A threonine on the last strand of the target, a type 1 fimbrial protein from Enterobacteriaceae, sat where two parts of a 63-residue minibinder met. The starting binder's strand packed against it, while its second helix hydrogen-bonded to it.

Target sequence: MRNQMNNCMKLLAIAVLSTAGMSAASAATQGTLTITGNVVDQTCEVDASQLTRTVDLGDITQGAIMAAAQNASVTSKPLTFDVTKCPASTTGVGIKFEYTTDATNTQYLENTGNGKGVLLGITDDTDTLVTPGNVVNAANLNGGNATVNAKVQAYRTAAADADVTAGNIASTATVTVVMN

Starting binder: SFFIYIFDGKGESEKEAKEMYKAQKKELKEYFKNNDDFDEEQEKKSLKQMKKNYKKLLKKYQQ

Computed backbone of the complex, before any changes:
């Protein structure tokens, strides 16, 4: 059984971010097994600080939410992953997102906070929603390097203004670097 | 506040993924401990959600 115990370094980076005021907070690996030789586990790399982080969308007034159409984005933040050291045989790289959906609006992340009428979504850089288990691909893979450009966006989900309530909107997602 | 906590689901084995999950769970608990905007019920929901996300990841090791 092949074990790579390198994930502890990623957790230390999270601790540093937590002490900076709660700003708010990241495969399948490829391996080759030969009968007689070493197995070389070669994968693209993403820095630990990008694989575990908090994205804070800031505060949004109820008035701004109520002014938006249902299912319109009211704010967004970039969610960028810088990919390096991809093997020369790599033809594509991306970030796979896993998350729990809202029970009713399954295109959005389940809210663990107490605010109502707004949910978070994950998109690519063309504002297309990425459902759980799906991938945002890098546009260009060049010389083993690429950038994956996703976004976290807040969407009005309330049909009626009265269904927008003050509170926080919070969620979690898991990311995995995927190749091919 | 509007935020998302994103964490690495990378692991080369089911055992490694479990150790990462435990460490990341500890980090998320510390975040809630240091952030007065969230009550105990919100913390419980977030930890439950994190566990559900982790279990979806684990299915690839069990197939």
């Amino acid at each position: 059984m092949r074990n790579q115990m390198n994930n502890c370094m990623k957790l230390l980076a999270i601790a540093v971010l937590s002490t900076a005021g709660m700003s708010a907070a990241s495969a399948a690996t490829q391996g080759t097994l030969t009968i007689t030789g070493n197995v070389v586990d070669q994968t693209c790399e993403v820095d630990a600080s990008q694989l575990t982080r908090t994205v804070d969308l800031g505060d949004i007034t109820q008035g701004a939410i109520m002014a938006a159409a249902q299912n319109a984005s009211v704010t967004s933040k970039p969610l960028t992953f810088d990919v390096t050291k991809c093997p020369a045989s790599t033809t594509g790289v991306g970030i796979k997102f896993e998350y729990t959906t809202d029970a009713t609006n399954t295109q959005y992340l389940e809210n663990t906070g107490n605010g109502k009428g707004v949910l978070l979504g994950i998109t690519d850089d063309t504002d297309t929603l990425v459902t759980p288990g799906n991938v945002v691909n890098a546009a260009n893979l060049n010389g083993g390097n690429a950038t994956v450009n996703a976004k976290v966006q807040a969407y009005r989900t309330a049909a009626a203004d009265a269904d927008v309530t003050a509170g926080n909107i919070a969620s979690t997602a898991t990311v995995t670097v995927v190749m091919n | 506040s509007f935020f998302i906590y994103i964490f690495d689901g990378k692991g080369e084995s089911e055992k490694e993924a479990k150790e990462m999950y435990k460490a990341q769970k500890k980090e998320l608990k510390e975040y809630f401990k240091n952030n007065d905007d969230f009550d105990e019920e919100q913390e419980k929901k977030s930890l439950k959600q994190m566990k559900k996300n982790y279990k979806k990841l684990l299915k690839k090791y069990q197939q």

That threonine was Thr172. The binder's strand ran between target segments Leu51–Leu57 and Ile169–Val175, pairing with both backbones. All structures and binding effects here were computed, and only experiments could confirm them.

## Variant 1

Q42H+K56W ranked far worse than the starting design. Binder Gln42 had hydrogen-bonded to target Asn114 and Asn168, and binder Lys56 to the backbone of target Tyr99. Rigid rings may not reproduce those bonds, but the variant could not be placed reliably.

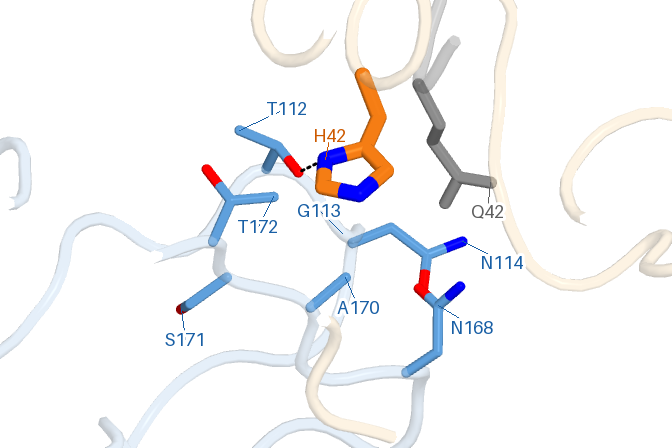
Q42H near target Asn114 and Asn168, with the old side chain gray, the new one orange and target residues blue. Each close-up shows one of several predicted models, with close polar atoms joined by dashes; the text counts only contacts that most of the models share.

## Variant 2

Predicted affinity decreased with I6L+G9D+M20D. The binder shifted, and its Leu6 paired with the backbone of target Asn38, whereas Ile6 had paired with target Arg53 and packed against Leu79 and Val175. Binder position 9 lost its backbone bond to target Val175, and position 20 had no steady contact either way. Disturbed strand pairing probably contributed.

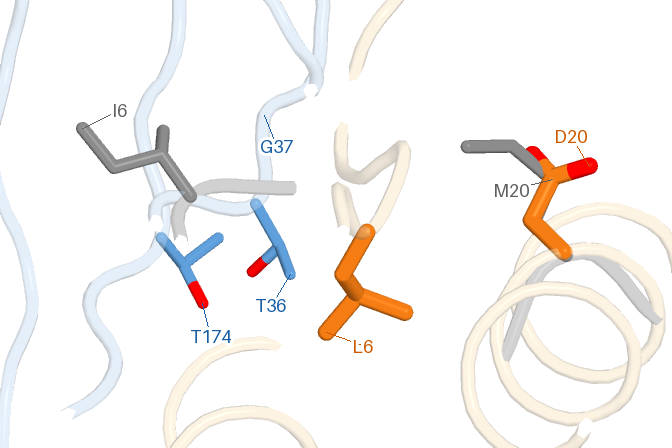
I6L and M20D with target Thr36, Gly37 and Thr174, the old binder overlaid on the new pose.

## Variant 3

E12K+F38Y+N53F was expected to be a much weaker binder, and its placement was uncertain. Binder Asn53 had hydrogen-bonded to target Thr100 and Thr172, which a phenylalanine side chain cannot do. However, binder Phe38, which had rested against target Asn168 and Ala170, changed too, so the cause was not isolated.

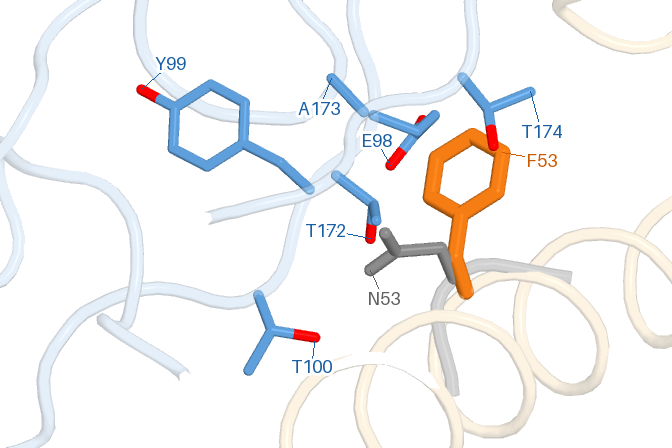
N53F overlaid on the earlier pose, near target Tyr99, Thr100 and Thr172.

## Variant 4

F2I+N53D ranked far worse, with no dependable model of the complex. Binder Phe2 had nestled against target Ile60, Val118 and Ile169. At binder position 53, aspartate added a charge and removed the amide's hydrogen-bond donor, which may have broken the links to target Thr100 and Thr172.

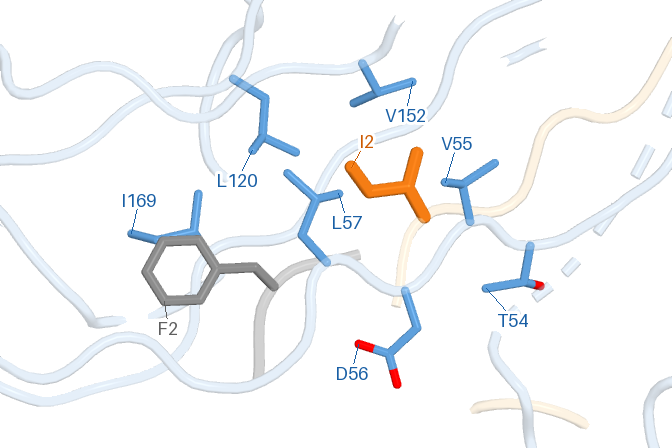
F2I overlaid on the earlier pose, near target Leu57, Leu120 and Ile169.

## Variant 5

E12T+E16T+K60L was expected to reduce affinity. None of the replaced binder residues had touched the target consistently, and the new pose was unresolved, so contacts did not explain the result.

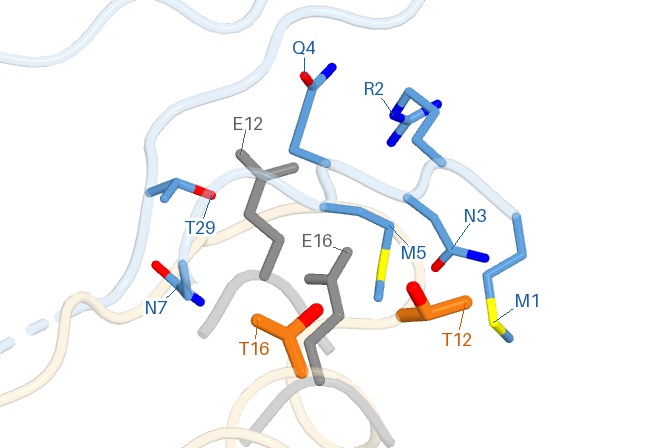
E12T and E16T overlaid on the earlier pose, with target Met1, Arg2 and Asn3.

## Variant 6

With F3Y+S46L, predicted affinity decreased sharply. Binder Phe3 had lain against target Thr54 and Ala170, and binder Ser46 had hydrogen-bonded to target Thr112. Both replacements added bulk, and leucine lacks a hydroxyl. Crowding or a lost bond was plausible, though no trustworthy pose emerged.

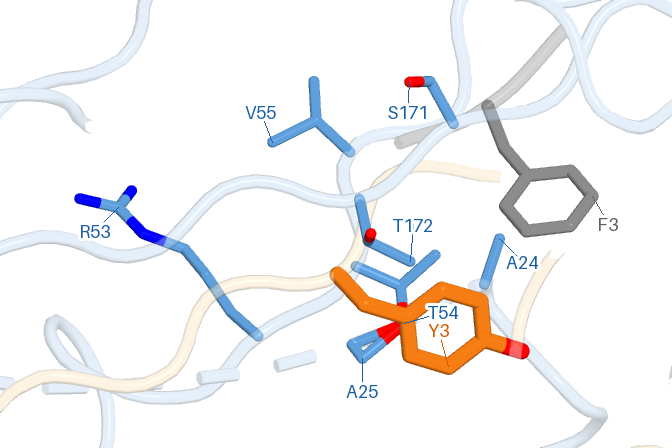
F3Y overlaid on the earlier pose, near target Thr54, Ser171 and Thr172.

## Variant 7

F2I+D8S ranked better and became the running best. In a shifted pose, binder Ile2 reached target Leu120, a nonpolar partner suited to its branched side chain. Binder Ser8 only grazed target Leu51, with which Asp8 had paired, and binder Gln24 and Lys52 gained contacts with target Thr52 and Thr100, respectively.

Neither mutation could be credited alone. Since F2I was tolerated here, N53D became the likelier culprit in variant 4.

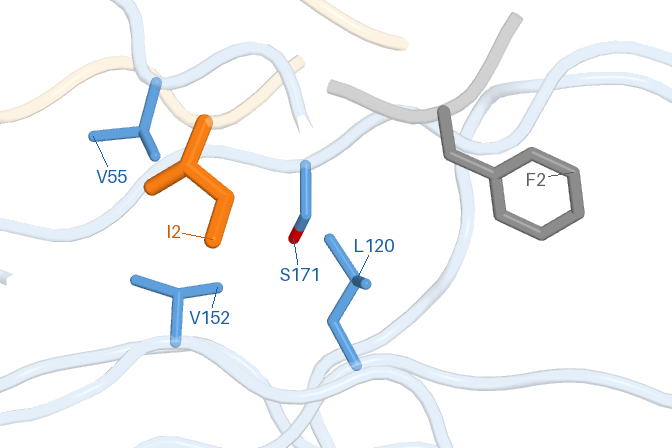
F2I near target Val55, Leu120 and Val152, the old binder overlaid on the new pose.

## Variant 8

Adding I6L+F7Q+K10N was expected to enhance affinity greatly, and these mutations were carried forward with F2I+D8S as the running best. Binder Leu6 kept Ile6's contact with target Val175, added packing against target Arg53 and Phe81, and paired with the Arg53 backbone. Binder Gln7 hydrogen-bonded to target Thr172 and extended Phe7's backbone pairing from target Val175 to Ala173. Where binder Lys10 had merely brushed target Thr43, Asn10 settled against target Leu51, Thr176 and Val177, bonding to the Val177 backbone.

Together, nonpolar packing and neutral amides probably seated this end of the strand more fully. I6L had also appeared in variant 2, so it was no guarantee of improvement.

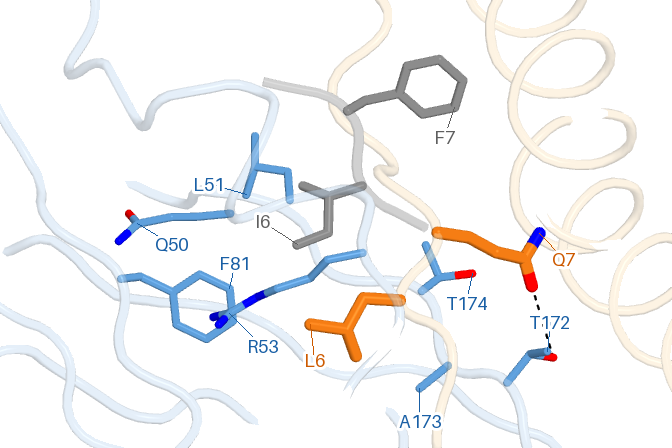
I6L and F7Q near target Arg53, Phe81 and Thr172, the old binder overlaid on the new pose.

## Variant 9

Y5F+G9E ranked far worse than the new running best. Binder Phe5 kept its backbone pairing but lost Tyr5's packing against target Thr52, Arg53, Thr54 and Thr172. Binder Glu9 gained contacts with target Thr174 and Thr176, yet its neighbours Ser8 and Asn10 lost interactions with target Leu51. The losses along the strand apparently outweighed the gains.

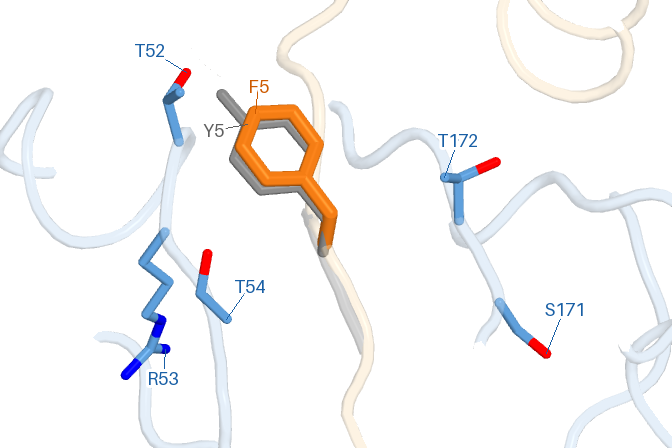
Y5F beside target Thr52, Arg53, Thr54 and Thr172.

## Variant 10

A much weaker binder was expected from F3L+Q7R+D37Y. Binder Phe3 had covered target Thr54, Asp56 and Ala170, binder Gln7 had bonded to target Thr172, and binder Asp37 had made a backbone hydrogen bond with target Asn168. Without a reliable pose, the responsible change remained unclear.

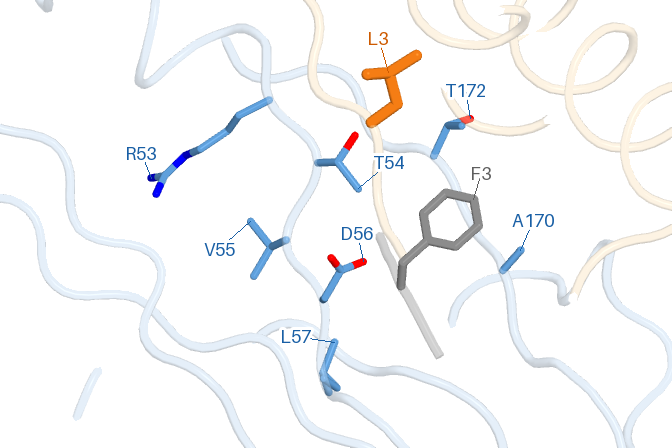
F3L overlaid on the earlier pose, near target Thr54, Asp56 and Ala170.

## Variant 11

Predicted affinity decreased steeply for S1R+F3L+M50H. Binder Arg1 formed a salt bridge with target Asp56, but binder Leu3 no longer packed against that residue or target Ala170, retaining only Thr54. Binder position 50 stayed marginal. Leucine may be too small to span both target strands as the aromatic ring had.

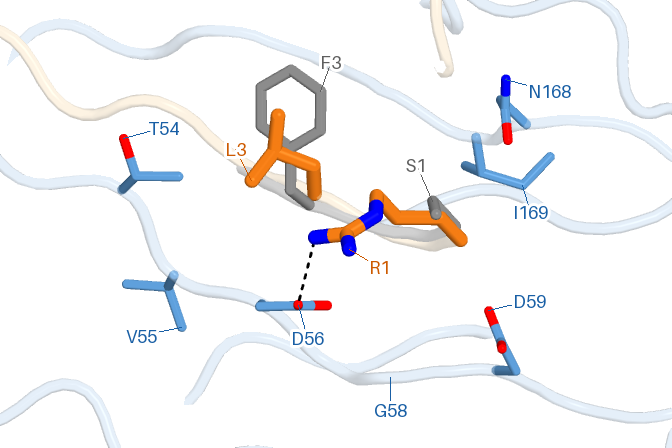
F3L and S1R near target Thr54, Asp56 and Asp59.

## Variant 12

F3A+Q7L+M20D was expected to reduce affinity greatly. Backbone pairing survived at both mutated strand positions, but binder Ala3 lost all of Phe3's packing, and nonpolar binder Leu7 lost the hydrogen bond to target Thr172. Binder Asp20 hardly reached target Thr52. Pairing alone thus seemed insufficient without suitable side chains.

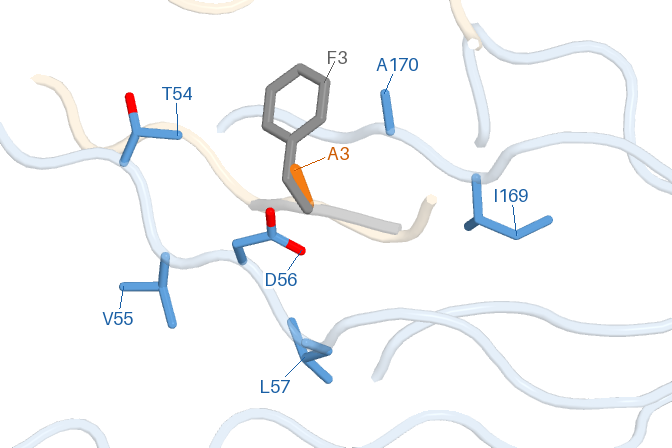
F3A beside target Thr54, Asp56 and Ala170.

## Variant 13

I2M+L6V+Q42S ranked worse. Binder Met2 kept Ile2's contacts with target Leu57, Ile60 and Ile169 and added Ala154. However, binder Val6 fell short of target Phe81, and binder Ser42 lost glutamine's hydrogen bonds to target Asn114 and Asn168. The shortened side chains probably cost more than methionine offered.

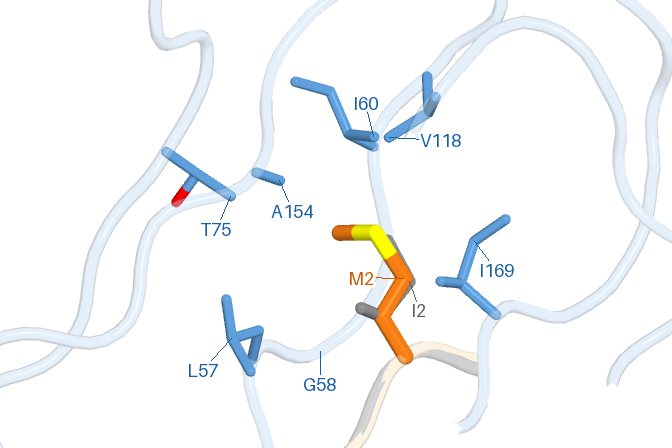
I2M among target Leu57, Ile60, Ala154 and Ile169.

## Variant 14

F3A+Y61F brought a large decrease in predicted affinity. Binder position 61 had no lasting target contact before or after, whereas binder Ala3 again gave up the packing against target Thr54, Asp56 and Ala170. This pointed to the missing ring, consistent with the other smaller replacements, although an indirect effect of Y61F remained possible.

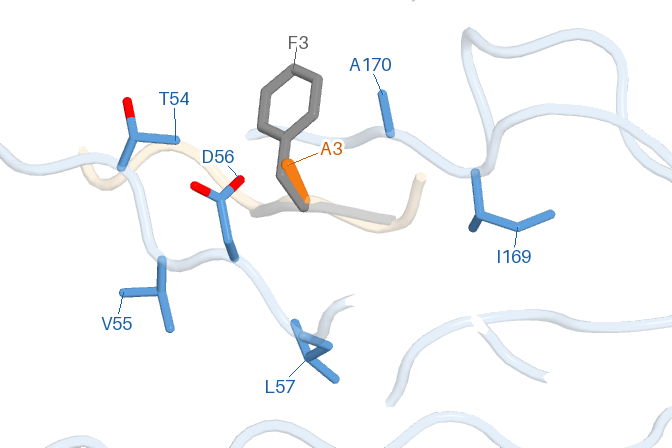
F3A with target Thr54, Asp56, Ile169 and Ala170.

## Variant 15

Y5F+N53F was expected to be a far weaker binder. Binder Phe5 still touched target Arg53 and Thr54, but no longer Thr52 or Thr172. Binder Phe53 traded hydrogen bonds with target Thr100 and Thr172 for packing against target Glu98 and Thr174. Both mutations removed polar groups, which this threonine-rich surface may prefer.

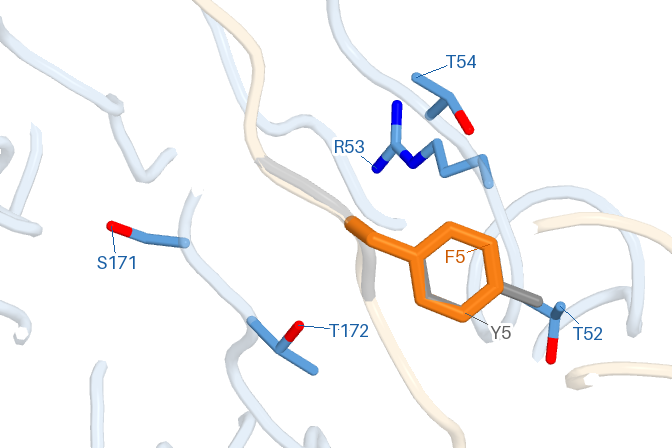
Y5F near target Thr52, Arg53, Thr54 and Thr172.

## Final design and target preferences

The overall best was variant 8, which carried F2I+I6L+F7Q+D8S+K10N. It ranked far better than the start, and its interface was predicted with confidence.

Final binder: SIFIYLQSGNGESEKEAKEMYKAQKKELKEYFKNNDDFDEEQEKKSLKQMKKNYKKLLKKYQQ

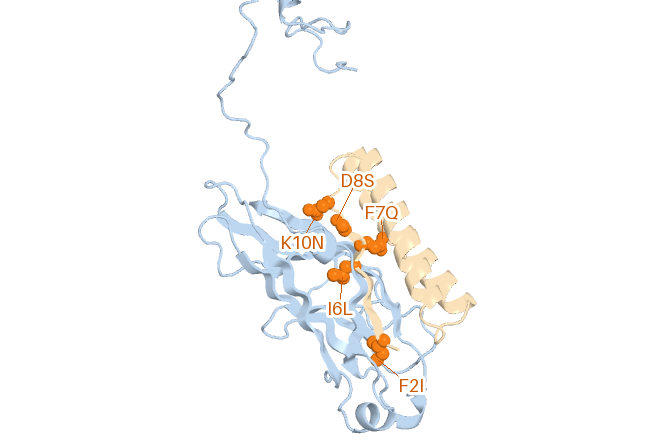
The final complex, with the target pale blue, the binder pale orange and side chains differing from the start as orange spheres.

The predictions favored a binder strand paired with both flanking target strands. Aliphatic side chains at binder positions 2, 4 and 6 met a nonpolar lining that included target Ile60, Val152 and Phe81, with leucine at 6 reaching farther than valine. On the strand's other face, they favored binder Phe3 across target Thr54, Asp56 and Ala170, Tyr5 with its hydroxyl, and a neutral amide at 7 for target Thr172. Binder Ser8, Gly9 and Asn10 completed the segment. On the binder's second helix, polar Gln42, Ser46, Gln49 and Asn53 supplied hydrogen bonds to the target's loops and Thr172.

The predictions argued against replacing binder Phe3, removing Tyr5's hydroxyl, putting an acid at position 9, or exchanging the helix's hydrogen-bonding residues at 42, 46 and 53. Because every variant combined mutations, each single-position preference remained an inference.